The target is adenosylmethionine-8-amino-7-oxononanoate aminotransferase from an Opitutae bacterium.

Target sequence: MLASGQVAERASLLGHEMEAAFTGHAHVRTFRQLGLTGSVEFKPASVDCWPTDTRAGYRVALAARRHGLVIRPLGDSILFVPPISIQADEVKHLVRAVRLAMDDTLSSLPTATR

Starting minibinder: SPPENPSEPVFEALDRIAEIGRDDRAAVERILDDGLREYERRLRRNGVTDAAEITAALREFLLDVIFN

Structure prediction before any mutation:
Amino acid sequence: MLASGQVAERASLLGHEMEAAFTGHAHVRTFRQLGLTGSVEFKPASVDCWPTDTRAGYRVALAARRHGLVIRPLGDSILFVPPISIQADEVKHLVRAVRLAMDDTLSSLPTATR
Amino acid sequence: SPPENPSEPVFEALDRIAEIGRDDRAAVERILDDGLREYERRLRRNGVTDAAEITAALREFLLDVIFN
């Protein structure tokens, strides 16, 4: 009962944090949420596709480890399945760490546009 | 609180799926279903009465992400 209500609150917080971080972002193609589970698919800022073998999800996942977050790459996406016991500050950290990892990685695209 | 317990089997399944790739859909589904079964068991041990509904919805979500 109480645990159920706390999970719903954390999921709502995650949704708000993801909306703030990813809506309209130049490197986000789409993001999805189901409860505490989420995914973010990445894209290049100025072209439609990544160069062959970019593996954007892997690059972001590797960078996220440097920000204290373990997430799972899948192609050009990352997925996270946090524990149901996740706290509000950990939800905020998760989303922030993904954004920092994106900034560390995706902004240095293979071919700079001028 | 410790983030390690209920969802860890799903993490392990996703790691394995990333390693083998998505060409063999039956293998992907088997790996995912094994992880989700263990996650469901852990949810039930933590008093989550709708564990089957949660894991079924999660299965649909994850398969959509993996294959779309």

All structures here are computed rather than measured, as is every verdict on whether a change strengthens, weakens or maintains binding.

## Mutant 1

The starting binder, our first incumbent, has no reliably modelled position on the target, so its contacts are unknown. What happens when it receives Asp15Glu in helix 1 and Asp64Pro in helix 3?

Prediction: The mutant ranks lower, and its placement is also uncertain. Proline lacks the backbone NH that a helix uses for hydrogen bonding and may disturb helix 3, though the two replacements cannot be separated.

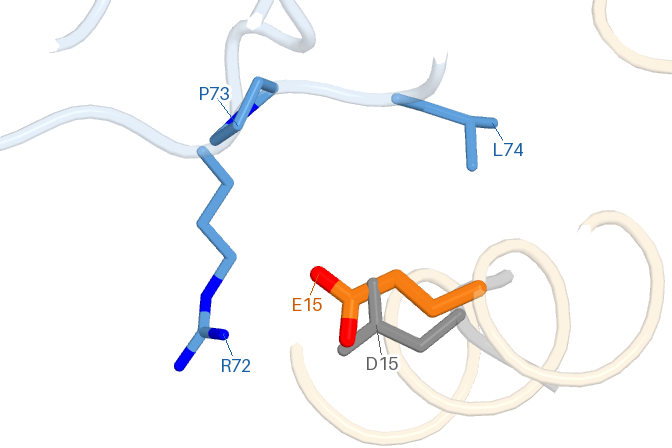
Asp15Glu near target Arg72, Pro73 and Leu74, with the old binder laid onto the new pose (old side chain gray, new orange, target residues blue). In every panel, a dashed line is a polar contact in that particular model; the discussion ignores those that don't recur across predictions.

## Mutant 2

Binder Pro2 lies in the opening loop, with no known partner. Does Pro2Thr matter?

Prediction: The replacement is tolerated, with the ranking about the same and the pose still unsettled. The chain's tip may simply contribute little. The incumbent stays.

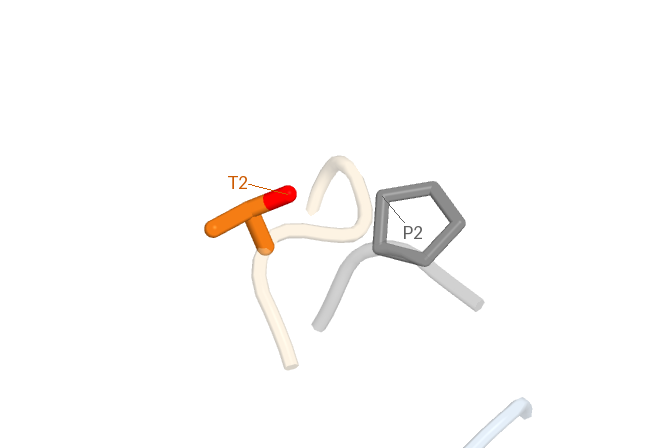
Pro2Thr, with no target residue close enough to draw.

## Mutant 3

Neither Leu14 in binder helix 1 nor Asp64 in helix 3 can yet be assigned contacts. How does Leu14Ala with Asp64Tyr fare?

Prediction: The pair is predicted to be damaging. No dependable pose emerges to explain why, but losing either leucine's hydrophobic bulk or aspartate's charge could contribute.

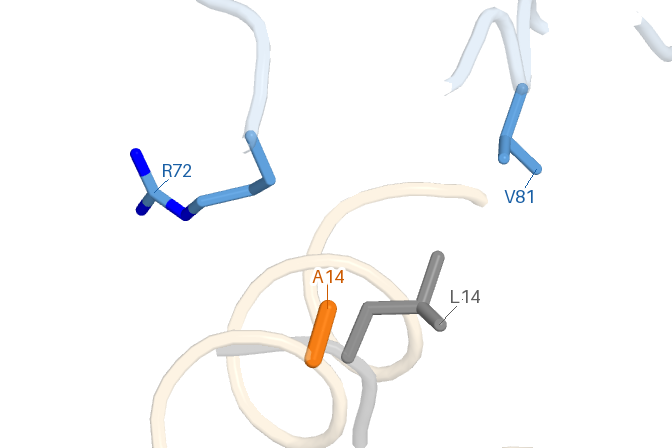
Leu14Ala near target Arg72 and Val81.

## Mutant 4

Val48Tyr puts an aromatic ring in a binder loop, and Asn68Asp adds a charge at the chain's end. Neither original residue has an established contact. What follows?

Prediction: The ranking hardly moves, and the incumbent is kept. The binder still has no well-defined place on the target.

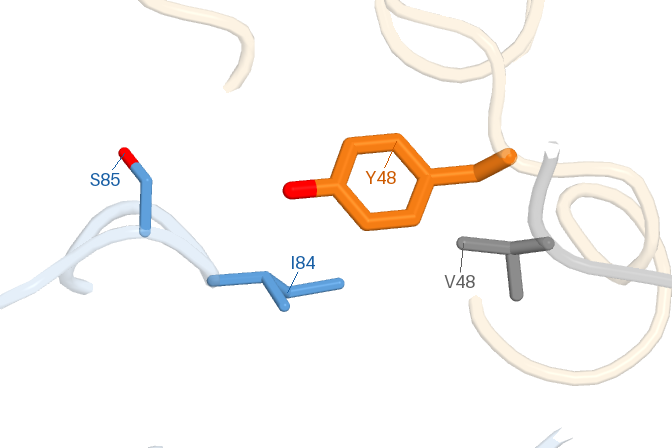
Val48Tyr near target Ile84 and Ser85.

## Mutant 5

Leu14Gln and Leu62Ala replace leucines in binder helices 1 and 3, both without known target partners. What is their joint effect?

Prediction: This mutant ranks below the incumbent and remains uncertainly placed. Both losses of Leu14 have accompanied a decline, suggesting that its hydrophobic side chain is useful, although neither was tested alone.

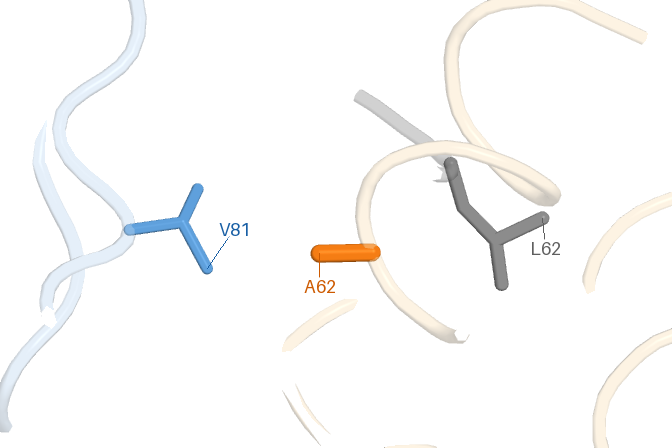
Leu62Ala near target Val81, with the old binder laid onto the new pose.

## Mutant 6

What comes of combining Ser7Gly in helix 1, Ile66Val in helix 3 and the terminal Asn68Asp, at binder positions whose contacts are still undetermined?

Prediction: The set is tolerated, ranking about level, and is not carried forward. Glycine and valine both trim their side chains, but without a trustworthy pose there is no interface effect to interpret.

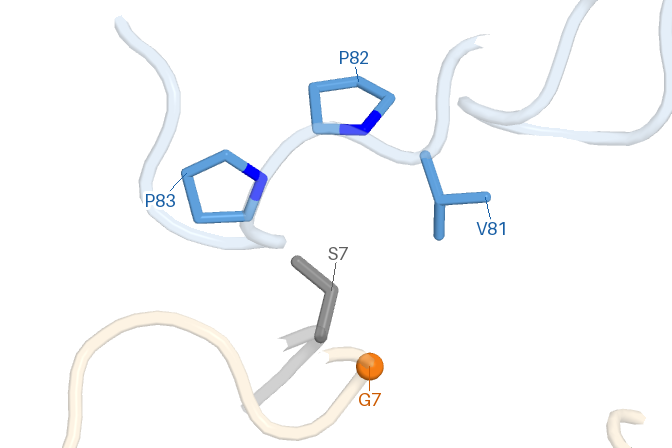
Ser7Gly near target Val81, Pro82 and Pro83.

## Mutant 7

Binder Pro6 and Ser7 sit where the opening loop meets helix 1, with no assignable contacts. What do Pro6Asp and Ser7Ala do?

Prediction: The mutant ranks higher and becomes the incumbent. A credible pose now appears, in which Ala7 grazes target Val81 and Asp6 has no consistent partner. Such sparse contact hardly explains the gain. Aspartate often caps the start of a helix and alanine favors helices, so the pair may stabilize the binder's own shape.

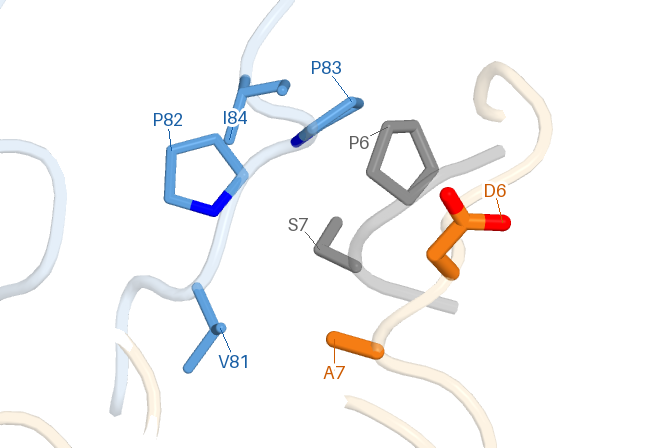
Ser7Ala and Pro6Asp beside target Val81, Pro82, Pro83 and Ile84.

## Mutant 8

In binder helix 3, Ala57 brushes target Leu34, Leu58 rests on target Thr37, and Leu62 lies against target Leu79. How does the helix respond to Ala57Glu, Leu58Tyr and Leu62Asp?

Prediction: The combination is predicted to be severely damaging, and the pose becomes unreliable. Two carboxylates now occupy positions that faced leucines, where shedding water would be costly. Tyrosine's bulk may add to the trouble.

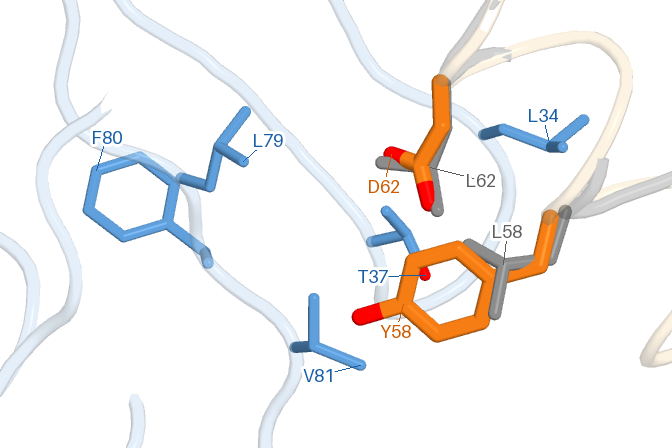
Leu58Tyr and Leu62Asp laid onto the earlier pose, near target Leu34, Thr37 and Leu79.

## Mutant 9

Binder Phe11, in helix 1, packs against target Arg72 and Val81. What is the effect of Phe11Val alone?

Prediction: The replacement is predicted to be advantageous, giving a new incumbent. Val11 retains only the Arg72 contact. Elsewhere, binder Asp15 now packs against target Arg72, binder Leu43 reaches target Ile84, and binder Val65 takes over from Phe61 against target Ser39. Removing the large ring probably lets the whole binder settle more snugly.

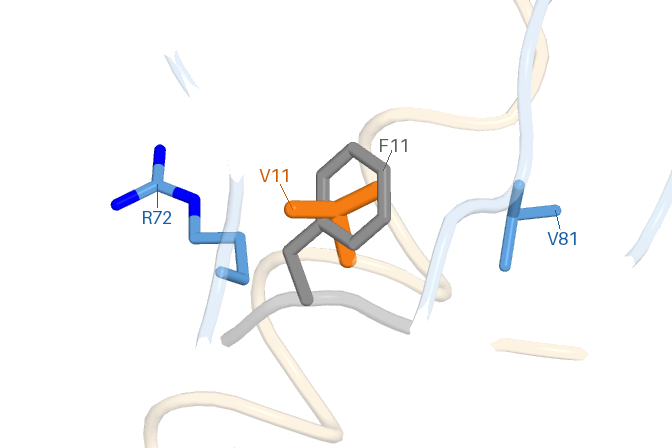
Phe11Val beside target Arg72 and Val81.

## Mutant 10

Binder Ala7 touches target Val81, binder Asp64 forms a salt bridge with target Arg32, and binder Val65 meets target Ser39. What results from Ala7Leu, Asp64Ser and Val65Ile?

Prediction: The mutant ranks far lower. Leu7 keeps its partner, Ile65 adds target Leu79, and binder Val11 gains target Val81. However, Ser64 offers Arg32 only a hydrogen bond, and binder Leu43 leaves target Ile84. The lost charge pair is a plausible cause, as is displacement by the larger side chains.

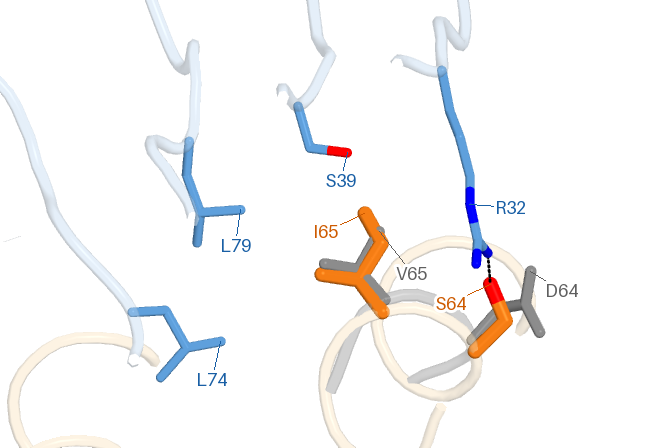
Val65Ile and Asp64Ser near target Arg32, Ser39, Leu74 and Leu79.

## Mutant 11

Binder Phe61, in helix 3, covers target Arg32, Gln33, Leu34, Thr37 and Gly38, while neighboring Leu62 only skims target Leu79. How do the conservative replacements Phe61Tyr and Leu62Ile perform?

Prediction: They are predicted to be highly damaging, leaving no reliable pose. The site may have no room or hydrogen-bonding partner for tyrosine's hydroxyl. Isoleucine, which branches close to the backbone, could also fit the helix less well.

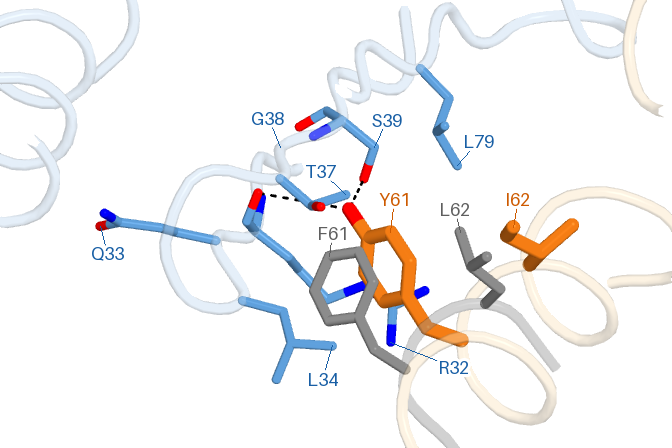
Phe61Tyr and Leu62Ile with target Arg32, Gln33, Leu34, Thr37, Gly38, Ser39 and Leu79.

## Mutant 12

Binder Asp15 lies against target Arg72 and makes a salt bridge with it, and binder Leu58 contacts target Thr37. What happens with Asp15Trp and Leu58Glu?

Prediction: The ranking falls steeply, and the binder can no longer be placed with confidence. Tryptophan cannot supply the charge that complements Arg72, while glutamate may bring an unpaired charge into the interface. Either could be responsible.

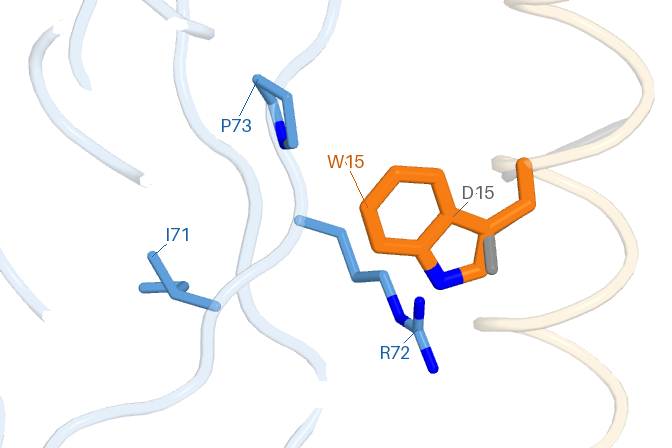
Asp15Trp laid onto the earlier pose, near target Ile71, Arg72 and Pro73.

## Mutant 13

In binder helix 1, Ala7 sits against target Val81 and Val10 touches it lightly. What does enlarging both, with Ala7Val and Val10Ile, do?

Prediction: The mutant ranks lower. Val7 reaches target Pro83 as well as Val81, but Ile10 holds no steady contact, and binder Leu43 loses target Ile84. That same loss accompanied Ala7Leu, hinting that bulk at position 7 pushes the binder away from this target loop.

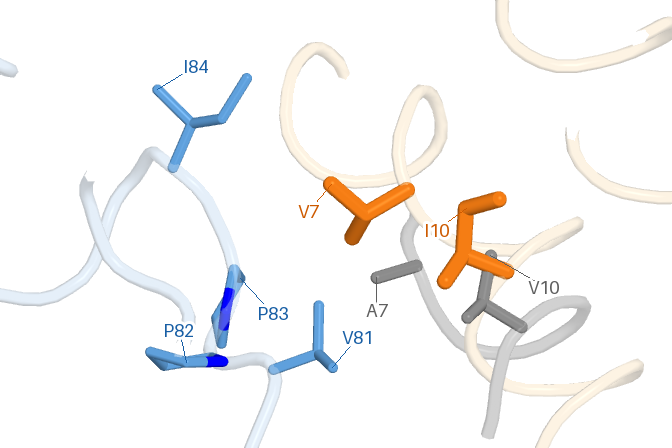
Ala7Val and Val10Ile beside target Val81, Pro82, Pro83 and Ile84.

## Mutant 14

Phe61Leu keeps a hydrophobic side chain where the binder's ring spans target Arg32, Gln33, Leu34, Thr37 and Gly38. How does this single replacement rank?

Prediction: It ranks far below the incumbent. Leu61 reaches only Leu34, and a new hydrogen bond from binder Asp6 to the backbone of target Ile84 does not compensate. This result isolates position 61: the broad, flat ring apparently covers this stretch of strands in a way that leucine cannot.

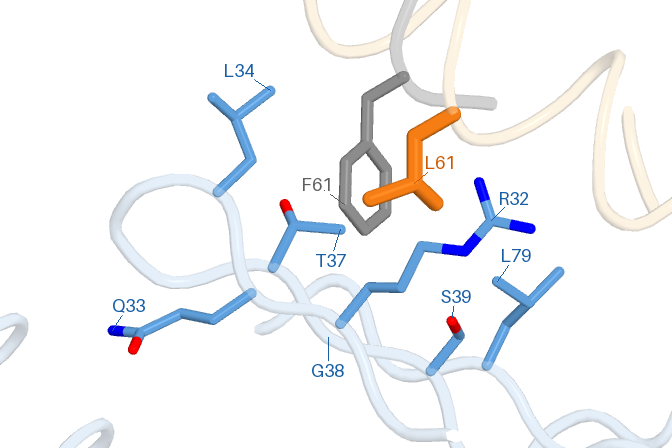
Phe61Leu with target Arg32, Gln33, Leu34, Thr37, Gly38, Ser39 and Leu79.

## Mutant 15

In binder helix 2, Tyr39 makes slight contact with target Ile84, and Asn46 with target Met1. What do Tyr39Ser and Asn46Gln bring?

Prediction: The pair is predicted to be advantageous and is carried forward. Ser39 has no lasting target contact, while the longer Gln46 brushes target Met1, Leu2 and Ile84. Binder Asp6 now packs against target Pro83 and Ile84 and hydrogen-bonds to the latter's backbone. The benefit may come from this closer seating of the opening loop, though neither replacement can be credited alone.

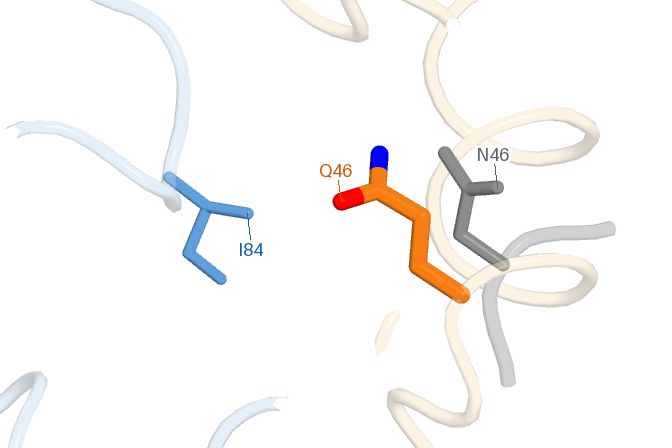
Asn46Gln beside target Ile84.

## Mutant 16

Binder Leu58 contacts target Thr37, and binder Phe61 lies across target Arg32, Gln33, Leu34, Thr37 and Gly38. What if one shrinks and the other grows, through Leu58Ala and Phe61Trp?

Prediction: This mutant ranks much lower, with no dependable pose. Tryptophan may be too large for the site, and alanine may leave a gap. Together with the tyrosine and leucine results, this suggests a close match to phenylalanine's shape.

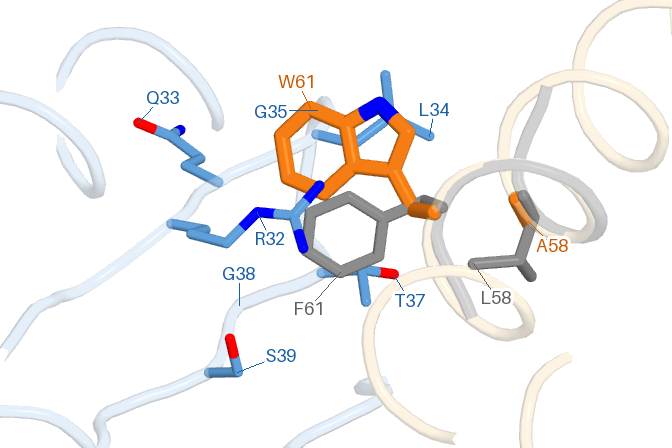
Phe61Trp and Leu58Ala laid onto the earlier pose, near the target stretch from Arg32 to Ser39.

## Mutant 17

Binder Asp6 touches target Pro83 and Ile84 and hydrogen-bonds to the Ile84 backbone. In binder helix 3, Ile54 grazes target Ile84 and Leu58 rests on target Thr37. How do Asp6Glu, Ile54Ala and Leu58Gln fare?

Prediction: The mutant ranks higher and takes over as incumbent. Glu6 preserves aspartate's interactions, Ala54 has no steady contact, and Gln58 hydrogen-bonds to Thr37. Binder Val11 gains target Val81, while binder Ala7 loses target Pro82. A neutral amide suits threonine's hydroxyl and may explain the gain, but its share is not isolated.

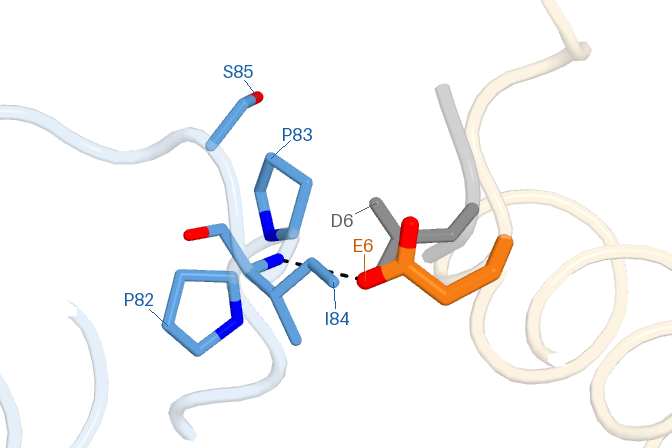
Asp6Glu beside target Pro82, Pro83, Ile84 and Ser85.

## Mutant 18

Binder Glu6 packs against target Pro83 and Ile84 and hydrogen-bonds to the Ile84 backbone. What does the hydrophobic replacement Glu6Val do beside these nonpolar residues?

Prediction: It is predicted to be severely damaging. Val6 still touches Ile84 but loses Pro83 and the hydrogen bond. Binder Ala7, Val11 and Leu43 also part from target Pro83, Val81 and Ile84, respectively. Even a nonpolar loop exposes polar backbone groups, and bonding to one seems to anchor this end of the interface.

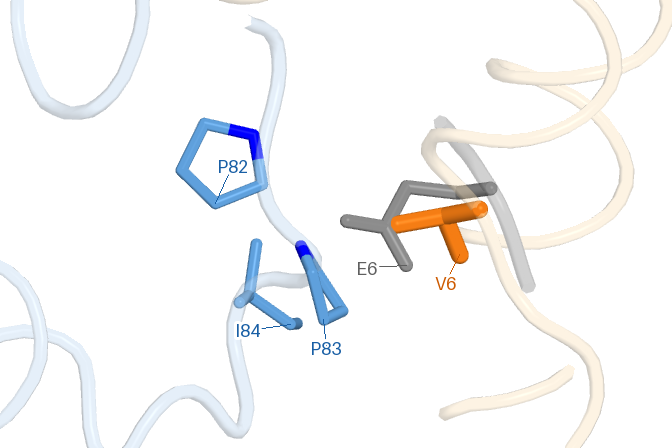
Glu6Val beside target Pro82, Pro83 and Ile84.

## What the target favors

Mutant 17 is the best design overall, ranking far above the start with a confidently modelled interface. It carries Pro6Glu, Ser7Ala, Phe11Val, Tyr39Ser, Asn46Gln, Ile54Ala and Leu58Gln.

Final sequence: SPPENEAEPVVEALDRIAEIGRDDRAAVERILDDGLRESERRLRRQGVTDAAEATAAQREFLLDVIFN

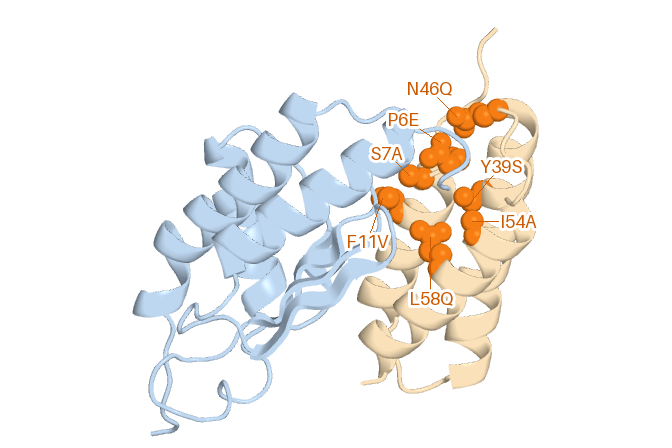
The final complex, with the target pale blue, the binder pale orange and side chains that differ from the start as orange spheres.

On the target's strands, the predictions favor phenylalanine at binder position 61, covering target Arg32, Gln33, Leu34, Thr37 and Gly38. Around it, binder Asp15 and Asp64 pair with target Arg72 and Arg32, and binder Gln58 hydrogen-bonds to target Thr37. Aliphatic side chains complete the surface, with binder Leu14 and Val65 on target Leu79 and binder Ile66 on target Leu74.

At the target loop from Val81 to Ile84, the predictions favor glutamate or aspartate at binder position 6 to bond with the backbone. Compact nonpolar residues at binder positions 7, 10 and 11 fit against target Val81, while binder Leu43 and Gln46 meet target Ile84.

The clearest things to avoid, each supported by a single replacement, are leucine at binder position 61, valine at 6 and phenylalanine at 11. Combined replacements also argue, less firmly, against larger rings at 61, extra bulk at 7, losing Leu14 or the acids at 15 and 64, and placing negative charge at 57, 58 or 62.